# A nanobody against aphid gamma-glutamylcyclotransferase

The surface this nanobody covers is made largely of loops, with helices alongside, on gamma-glutamylcyclotransferase from aphids (Aphididae). Nothing here is measured in a lab: the structures and the effect of every substitution are computed.

Target sequence: MQITWLLFYTLFFSIVAANDMNKFVYFAYGSNLLAERIHIQNPTAVRIGAGKLNGYRLDFNEFSSFWEGCPSTVVPDPNEHVWGALWQLNISDLNHLDQQEGVGIKMYLPFEVNIVTSNGDNVLSRCYKLVNQPLVKQIPLPLDRRPSKAYLETILLGAKETGLPLDYLQFLNEILDNGKNGPKMPWLKREPLKKTDF

Starting binder: EVKLVESGGGLVQPGGSLRLSCAASGRISSFNRVGWYRQTPGKQRDLVAGIFRDGNLVYGDSVKGRFTISRDNTKNTVYLQMNSLKPEDTAVYYCAAIPMTGPGFGFTVYWGQGTQVTVSS

Modelled complex:
Amino acid sequence: MQITWLLFYTLFFSIVAANDMNKFVYFAYGSNLLAERIHIQNPTAVRIGAGKLNGYRLDFNEFSSFWEGCPSTVVPDPNEHVWGALWQLNISDLNHLDQQEGVGIKMYLPFEVNIVTSNGDNVLSRCYKLVNQPLVKQIPLPLDRRPSKAYLETILLGAKETGLPLDYLQFLNEILDNGKNGPKMPWLKREPLKKTDF
Amino acid sequence: EVKLVESGGGLVQPGGSLRLSCAASGRISSFNRVGWYRQTPGKQRDLVAGIFRDGNLVYGDSVKGRFTISRDNTKNTVYLQMNSLKPEDTAVYYCAAIPMTGPGFGFTVYWGQGTQVTVSS
């Protein structure tokens, strides 16, 4: 029977896909580049390498009171690229990750992209971009779109940890901050405590 | 702490118009986003329209071109003008205000009680 065969074929395909694809790949280009950061909320995430998103630029918008500055996004830009970390998670964690990104309230929008690994392979990955995209590419970033020092340092540490290319590390290091320190996180270098810190 | 009160819902014929209002007890200009969501029974709330702190707007695909969101900071009120209403616009409409509370710990959303909009002939 045609319907029975089609149902059985789709069920068989789903079962085989679940055994080989009970995991998904998440491409992180912001604070989740750093293992110590992503593991706070996704403790089972496993980095599988570095990857490149072609046809997008790294940009910043949507002020975060936690970071004391704007977090990152990716914006379509045909001549640009974004490097990031590829994280493997269980498919059962997909809804949890979407909730963390505020998908239900349209803070970030999920999309699927082909990421080129350092070895040249393509990996289909889940990625997130802000719903409130920066309308204008502006270099240098205007003050009200700049990240905090804590956010940039977190990105730079994660980029180094992931082994992103040296020219990309130089690019990240040239991004201007907004002069705000941001939150004290355990992975950030601590200055000696001052009397006013108490 | 923040109280949101919707008004302006009701019964309307297809092709008609309604204007929803959301009065806030707190300063709406201090939120990262204020806006409208709608919910039909058994479904999750969907974004209808939002105003970001920077003044940018967002609309759901099904309402783009028919609905207009606006705000009046002096009256501390957010409006949703709904034109060319269709039966599929029937839902409970909720006002929402979203401060940015921090990455990775979820998002705080202040919700109104909702106002019913019914579009039927």
């Amino acid at each position: 029977m045609q319907i029975t065969w089609l149902l059985f074929y789709t069920l068989f395909f789903s079962i085989v896909a679940a055994n080989d694809m009970n995991k998904f790949v998440y491409f992180a280009y912001g604070s989740n580049l750093l293992a110590e950061r992503i593991h706070i909320q996704n403790p089972t995430a496993v980095r599988i390498g570095a990857g490149k998103l072609n046809g997008y630029r790294l940009d910043f918008n949507e002020f975060s009171s936690f970071w004391e500055g704007c977090p990152s996004t990716v914006v379509p830009d045909p001549n640009e690229h974004v490097w990031g970390a590829l994280w493997q998670l269980n498919i059962s964690d997909l809804n949890h990750l979407d909730q963390q990104e505020g998908v239900g309230i349209k803070m970030y929008l999920p999309f699927e992209v082909n990421i080129v690994t350092s070895n040249g392979d393509n990996v289909l990955s889940r990625c997130y971009k802000l719903v409130n995209q920066p309308l204008v590419k502006q270099i240098p970033l205007p003050l009200d779109r700049r990240p905090s020092k804590a956010y940039l340092e977190t990105i730079l540490l994660g980029a180094k940890e992931t082994g992103l290319p040296l020219d990309y590390l130089q690019f990240l290091n040239e991004i201007l901050d907004n002069g705000k320190n941001g939150p004290k996180m355990p992975w950030l270098k601590r200055e000696p405590l001052k009397k006013t810190d108490f | 702490e923040v109280k949101l009160v919707e008004s302006g819902g009701g019964l309307v014929q297809p092709g008609g118009s309604l204007r929803l209002s959301c009065a806030a007890s707190g300063r709406i200009s201090s939120f990262n986003r204020v806006g409208w969501y709608r919910q039909t029974p058994g479904k999750q709330r969907d974004l209808v329209a939002g105003i970001f702190r920077d003044g940018n707007l967002v609309y759901g695909d099904s309402v783009k071109g028919r609905f207009t969101i606006s705000r009046d900071n002096t009256k501390n009120t957010v409006y949703l003008q709904m034109n060319s209403l269709k039966p599929e616009d029937t839902a409970v409409y909720y006002c929402a205000a979203i401060p940015m509370t921090g990455p990775g710990f979820g998002f705080t959303v202040y919700w109104g009680q909702g106002t019913q909009v019914t579009v039927s002939s």

Numbering is sequential along each chain and follows no antibody scheme. At the start, the binder's CDR1 loop hydrogen-bonds to the backbone of target Phe63, Ile105 and Lys106, CDR2 meets target Asn132, and CDR3 lies against target residues including Phe66 and Ile105. Each mutant is compared with the parent sequence, meaning the best design so far.

## F52L and I98V

Q: Are F52L and I98V predicted to help or harm binding?

A: They help. In CDR2, Phe52 rests on target Asn132, whereas Leu52 rests on target Glu62. In CDR3, Val98 keeps isoleucine's contact with target Ile105. CDR2 gives up its hydrogen bonds to Asn132, but binder Arg33 gains a salt bridge to Glu62 and binder Asn32 bonds to target Ser65. This trade may explain the gain, though neither substitution can be credited alone. Both enter the parent sequence.

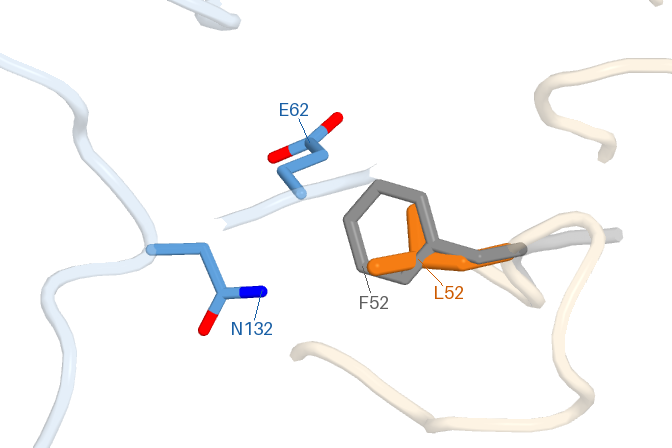
F52L near target Glu62 and Asn132, with the old binder laid onto the new pose, the old side chain gray, the new one orange and target residues blue. Only one of the repeated predictions is pictured each time, with dashes for its possible hydrogen bonds; the text follows the consensus of the predictions, so the two can differ.

## L52F and F105S

Q: In what direction, if any, do L52F and F105S move predicted binding?

A: Sharply downward. Phe105 in CDR3 nestles among target Arg37, Ile40, Phe66, Trp67 and Met185, while the small, polar serine reaches only Phe66. The pose shifts, and CDR2 regains target Asn132 as the Arg33 salt bridge disappears. Either substitution could contribute.

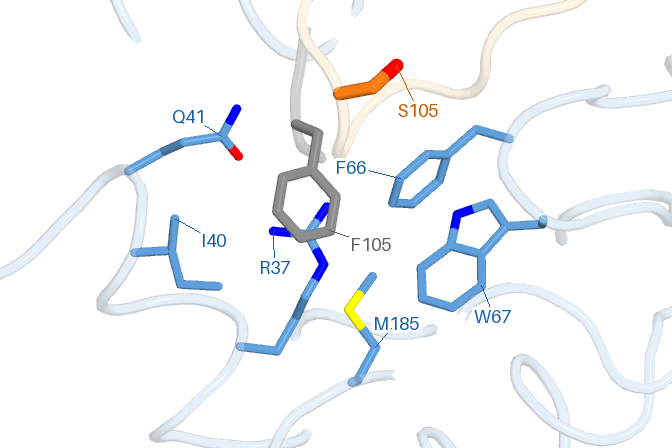
F105S with target Arg37, Ile40, Gln41, Phe66, Trp67 and Met185.

## M100Q and G102K

Q: Is the mutant with M100Q and G102K a predicted improvement on the parent sequence?

A: No, it is roughly equal, and is not kept. In CDR3, Gln100 retains methionine's contact with target Phe66 and adds Ser65, while Lys102 leans on Phe66, which glycine only grazes. Some hydrogen bonds are lost elsewhere, so gains and losses may cancel.

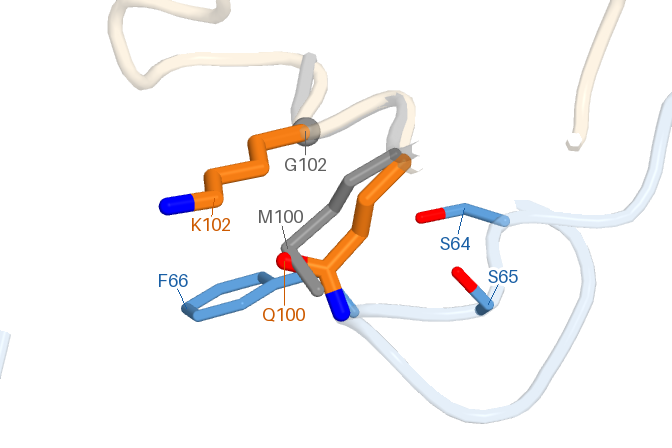
M100Q and G102K with target Ser64, Ser65 and Phe66.

## T101Q and G104V

Q: Do T101Q and G104V bring about stronger modelled binding?

A: No, it weakens greatly. In CDR3, the backbone of Thr101 bonds to target Ser64, Ser65 and Phe66, and that of binder Gly104 to target Arg37 and Gln100. Gln101 merely rests on Phe66, and Val104 finds no lasting partner. The larger side chains may keep the loop's backbone from seating.

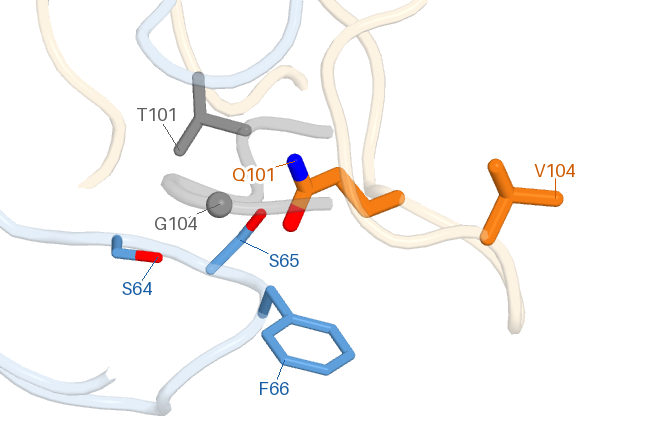
T101Q and G104V near target Ser64, Ser65 and Phe66, with the old binder laid onto the new pose.

## F105Q and F107N

Q: Do F105Q and F107N help or harm predicted binding?

A: They harm it badly. In the parent's CDR3, Phe105 covers the patch around target Ile40 and Phe66, and Phe107 lies across target Gln100, Glu101, Gly102, Ile105 and Met107. With polar amides replacing both rings, the binder cannot be placed reliably, probably because too much nonpolar packing is gone.

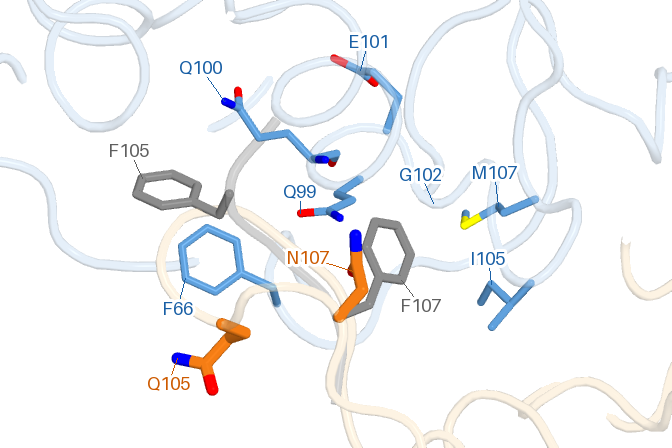
F105Q and F107N laid onto the parent's pose, near target residues including Phe66, Gln100, Ile105 and Met107.

## F105G

Q: Which way, if any, does F105G move computed binding?

A: Far downward. Glycine only brushes target Arg37, Gln41 and Gln100, and the ring's packing against target Ile40, Phe66, Trp67 and Met185 vanishes. This mutant isolates position 105 and suggests that its large hydrophobic side chain anchors CDR3.

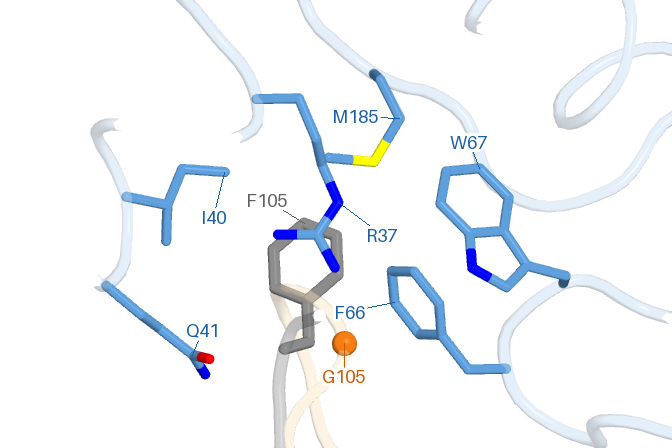
F105G with target Arg37, Ile40, Gln41, Phe66, Trp67 and Met185.

## G106F

Q: Is G106F predicted to improve on the parent sequence?

A: Yes, it is an improvement. Gly106 in CDR3 hardly reaches target Gln100, whereas Phe106 settles against target Phe66. Binder Phe105 loses target Trp67, but new backbone hydrogen bonds join it to Gln100 and join binder Gly104 to target Glu101. The added ring may both bury nonpolar surface and steady the loop. G106F enters the parent sequence.

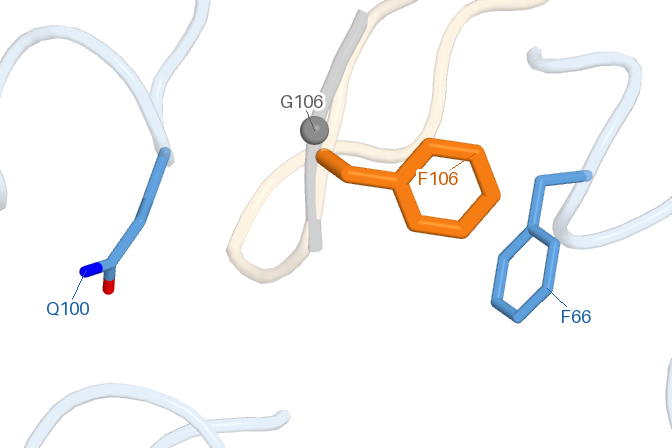
G106F with target Phe66 and Gln100.

## R33N

Q: Does R33N give stronger predicted binding?

A: No, much weaker. Arg33 in CDR1 forms a salt bridge with target Glu62 and a hydrogen bond to the backbone of target Ile105. The mutant has no trustworthy pose. Short, neutral asparagine presumably lacks the reach and charge to link these sites.

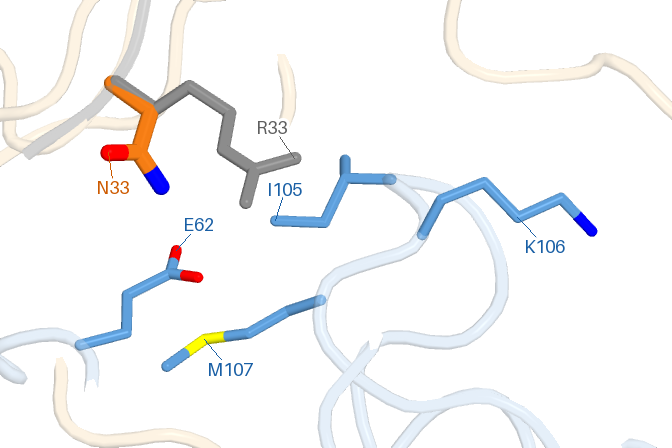
R33N laid onto the parent's pose, with target Glu62, Ile105, Lys106 and Met107.

## P103S

Q: Is P103S expected to help or harm binding?

A: It does great harm. Pro103 in CDR3 fits against target Ser64, Pro71, Met107 and Tyr108, its backbone bonded to Trp67. Serine just skims target Phe66, and neighbouring binder Gly104 loses backbone bonds. Proline's rigid, nonpolar ring likely supplies both packing and loop shape.

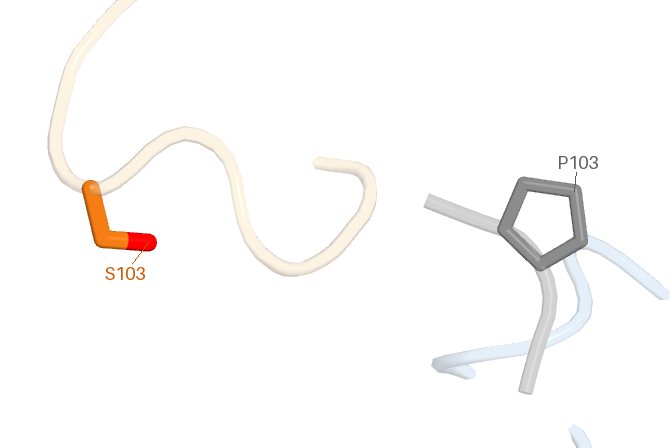
P103S, with the old binder laid onto the new pose.

## F106H

Q: In what direction, if any, does F106H move modelled binding?

A: Downward. Phe106 lies on target Phe66, but histidine leaves it for faint contact with target Gln41, His96 and Gln99. The loop's backbone bonds to target Gln41 and Glu101 also go. A smaller, more polar ring seems a poorer partner for Phe66.

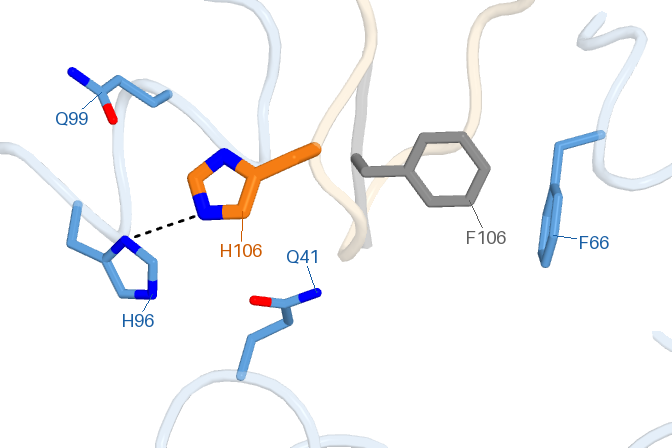
F106H with target Gln41, Phe66, His96 and Gln99.

## T101D and P103S

Q: Are T101D and P103S together a predicted improvement?

A: No, a large step backward. In the parent, Thr101 and Pro103 hold the target loop from Ser64 to Trp67, and both touch target Met107. The mutant cannot be positioned with confidence. P103S is already very damaging alone, so this pair says little about aspartate.

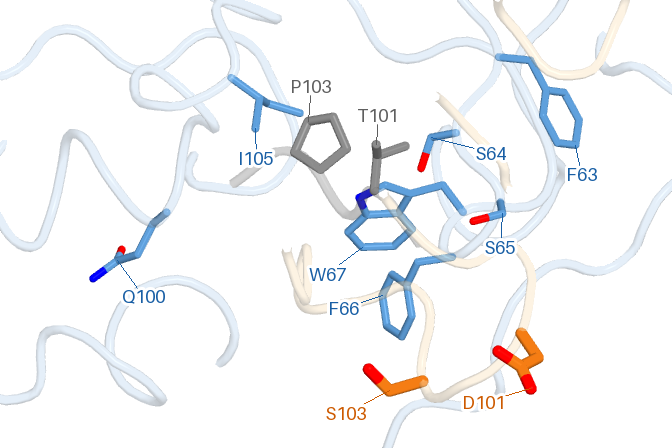
T101D and P103S laid onto the parent's pose, near target Phe63 through Trp67, Gln100 and Ile105.

## T101H

Q: Does T101H strengthen computed binding?

A: No, it weakens severely. Thr101 bonds through its backbone to target Ser64 and Phe66 and touches Met107, while histidine holds no stable contact. Binder Pro103 also loses target Ser64 and Trp67. The ring may be too bulky for a site that suits compact threonine.

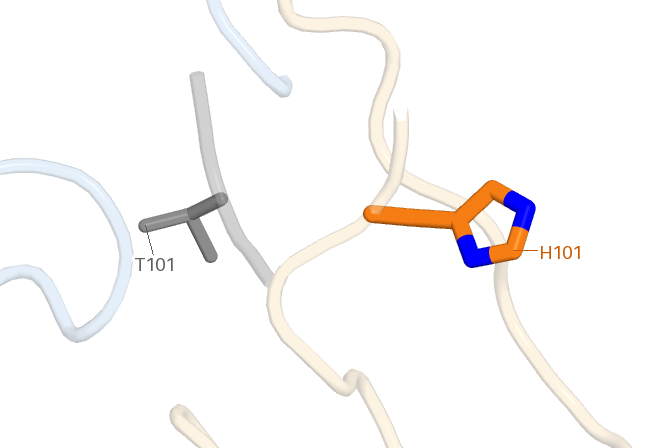
T101H, with the old binder laid onto the new pose.

## L52F and F105P

Q: Do L52F and F105P help or harm modelled binding?

A: They harm it. Residue 52 moves from target Glu62 to Asn132, and the pose shifts. Pro105 touches target Phe66 and Trp67 and keeps a backbone bond to Gln41, but lacks phenylalanine's packing on target Arg37, Ile40 and Met185 and its bond to Gln100. Proline's small ring and missing backbone NH may matter, though L52F could share the blame.

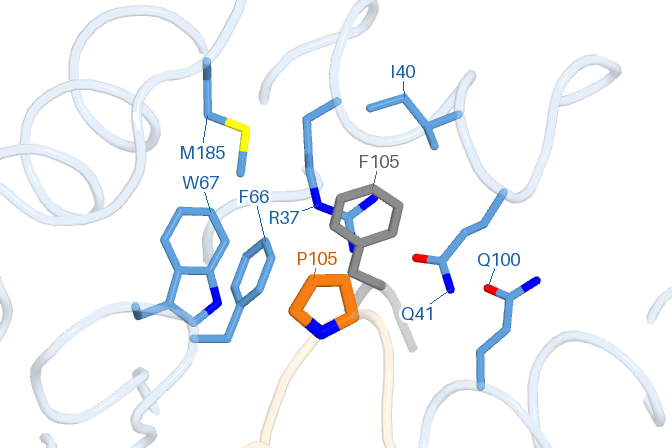
F105P with target Arg37, Ile40, Gln41, Phe66, Trp67, Gln100 and Met185.

## T101D

Q: Which way, if any, does T101D alone move predicted binding?

A: Steeply downward. Even with Pro103 present, no dependable pose emerges. Threonine sits against target Ser64, Phe66 and Met107, where aspartate's charge would probably be costly to bury. Together with glutamine and histidine, this suggests a need for a side chain both small and neutral.

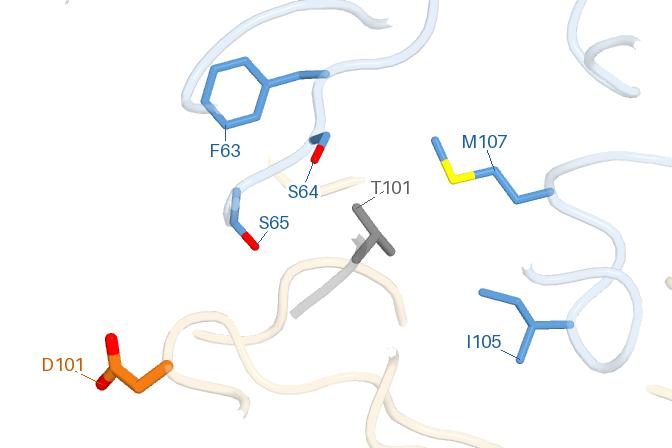
T101D laid onto the parent's pose, with target Phe63, Ser64, Ser65, Ile105 and Met107.

## L57T

Q: Is L57T expected to improve on the parent sequence?

A: No, it is a major setback. Neither leucine nor threonine at this CDR2 position stays in touch with the target, so direct contacts do not explain the result. Binder Pro103 loses target Ser64 and Trp67, hinting at an indirect effect on CDR3.

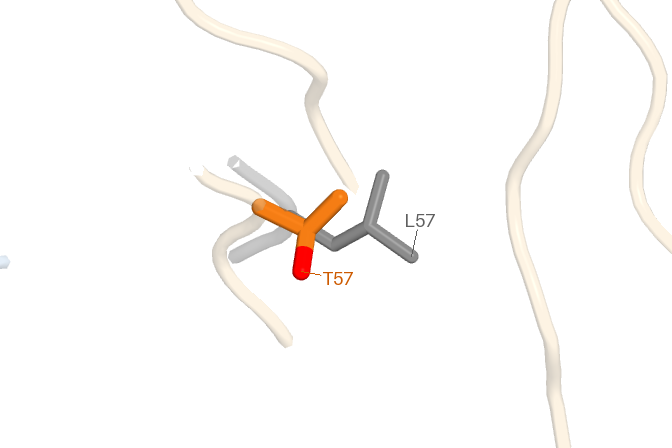
L57T, with no target residue near enough to draw.

## G104H

Q: Does G104H bring about stronger predicted binding?

A: No, far weaker. The backbone of binder Gly104 bonds to target Asn32, Arg37, Gln100 and Glu101, whereas that of histidine bonds only to target Gln41. Having no side chain probably lets glycine approach closely, which also fits the earlier mutant containing G104V.

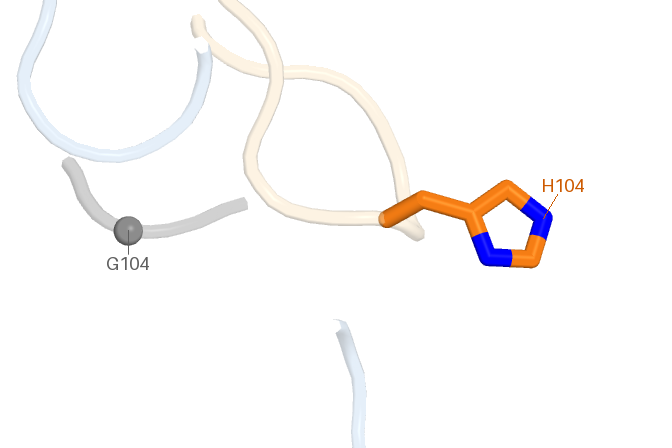
G104H, with the old binder laid onto the new pose.

## F106L

Q: Does F106L help or harm computed binding?

A: It harms it. Leucine lies against target His96, Gln99 and Gln100 instead of Phe66, and the backbone bonds to target Gln41 and Glu101 are lost, as with histidine. Hydrophobicity alone appears insufficient: of the residues tried here, only phenylalanine engages Phe66.

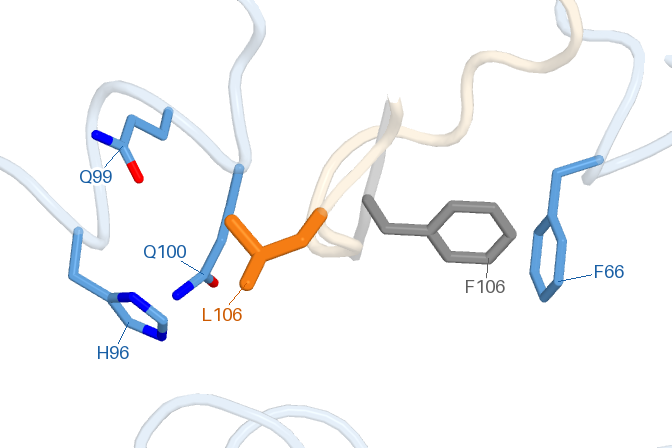
F106L with target Phe66, His96, Gln99 and Gln100.

## P99L

Q: In what direction, if any, does P99L move predicted binding?

A: Strongly downward. Proline and leucine alike only graze target Ser65, yet binder Thr101 loses its hold on target Ser64, Phe66 and Met107. A new salt bridge from binder Asp46 to target Lys106 does not compensate. Pro99 probably acts by shaping CDR3.

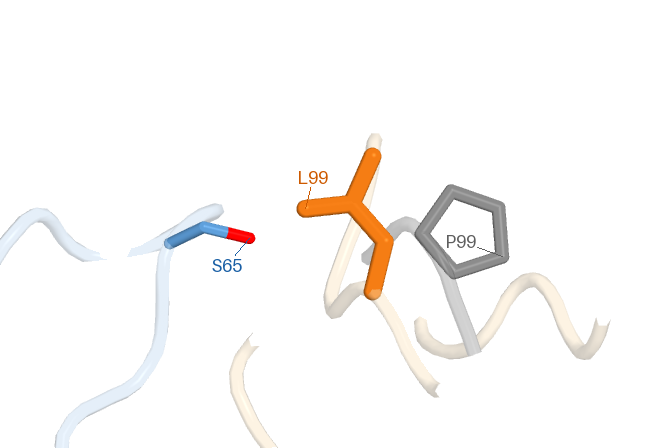
P99L with target Ser65.

## What this target wants from a binder

The best design carries F52L, I98V and G106F. It is predicted to bind far better than the starting binder, and its interface is modelled with confidence.

Final sequence: EVKLVESGGGLVQPGGSLRLSCAASGRISSFNRVGWYRQTPGKQRDLVAGILRDGNLVYGDSVKGRFTISRDNTKNTVYLQMNSLKPEDTAVYYCAAVPMTGPGFFFTVYWGQGTQVTVSS

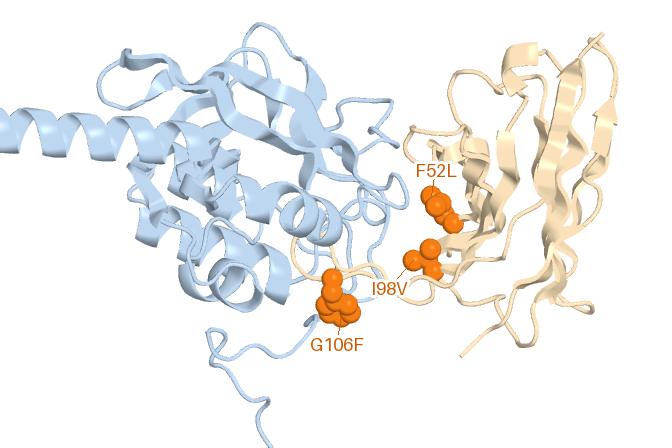
The whole final complex, with the target pale blue, the binder pale orange and side chains that differ from the start as orange spheres.

The predictions favor an interface carried mainly by CDR3. They call for phenylalanine at binder position 105, against target Arg37, Ile40, Phe66 and Met185, and at 106, against Phe66. Binder Phe107 covers target Ile105 and Met107, though it is never changed alone. Compact, neutral Thr101, rigid Pro103 and tiny Gly104 appear to let the binder's backbone hydrogen-bond closely to the target.

Outside CDR3, the predictions favor long, positive Arg33 facing target Glu62, with Leu52 nearby, a gain seen only in combination with Val98. Binder positions 100 and 102 tolerate the polar pair tried, without benefit.

The changes to avoid are shrinking the phenylalanines or making them polar, adding bulk or negative charge at 101, putting a side chain at 104, and replacing Arg33 or Pro103. Binder Pro99 and Leu57 are also best kept, since predicted binding depends on them despite little or no contact with the target.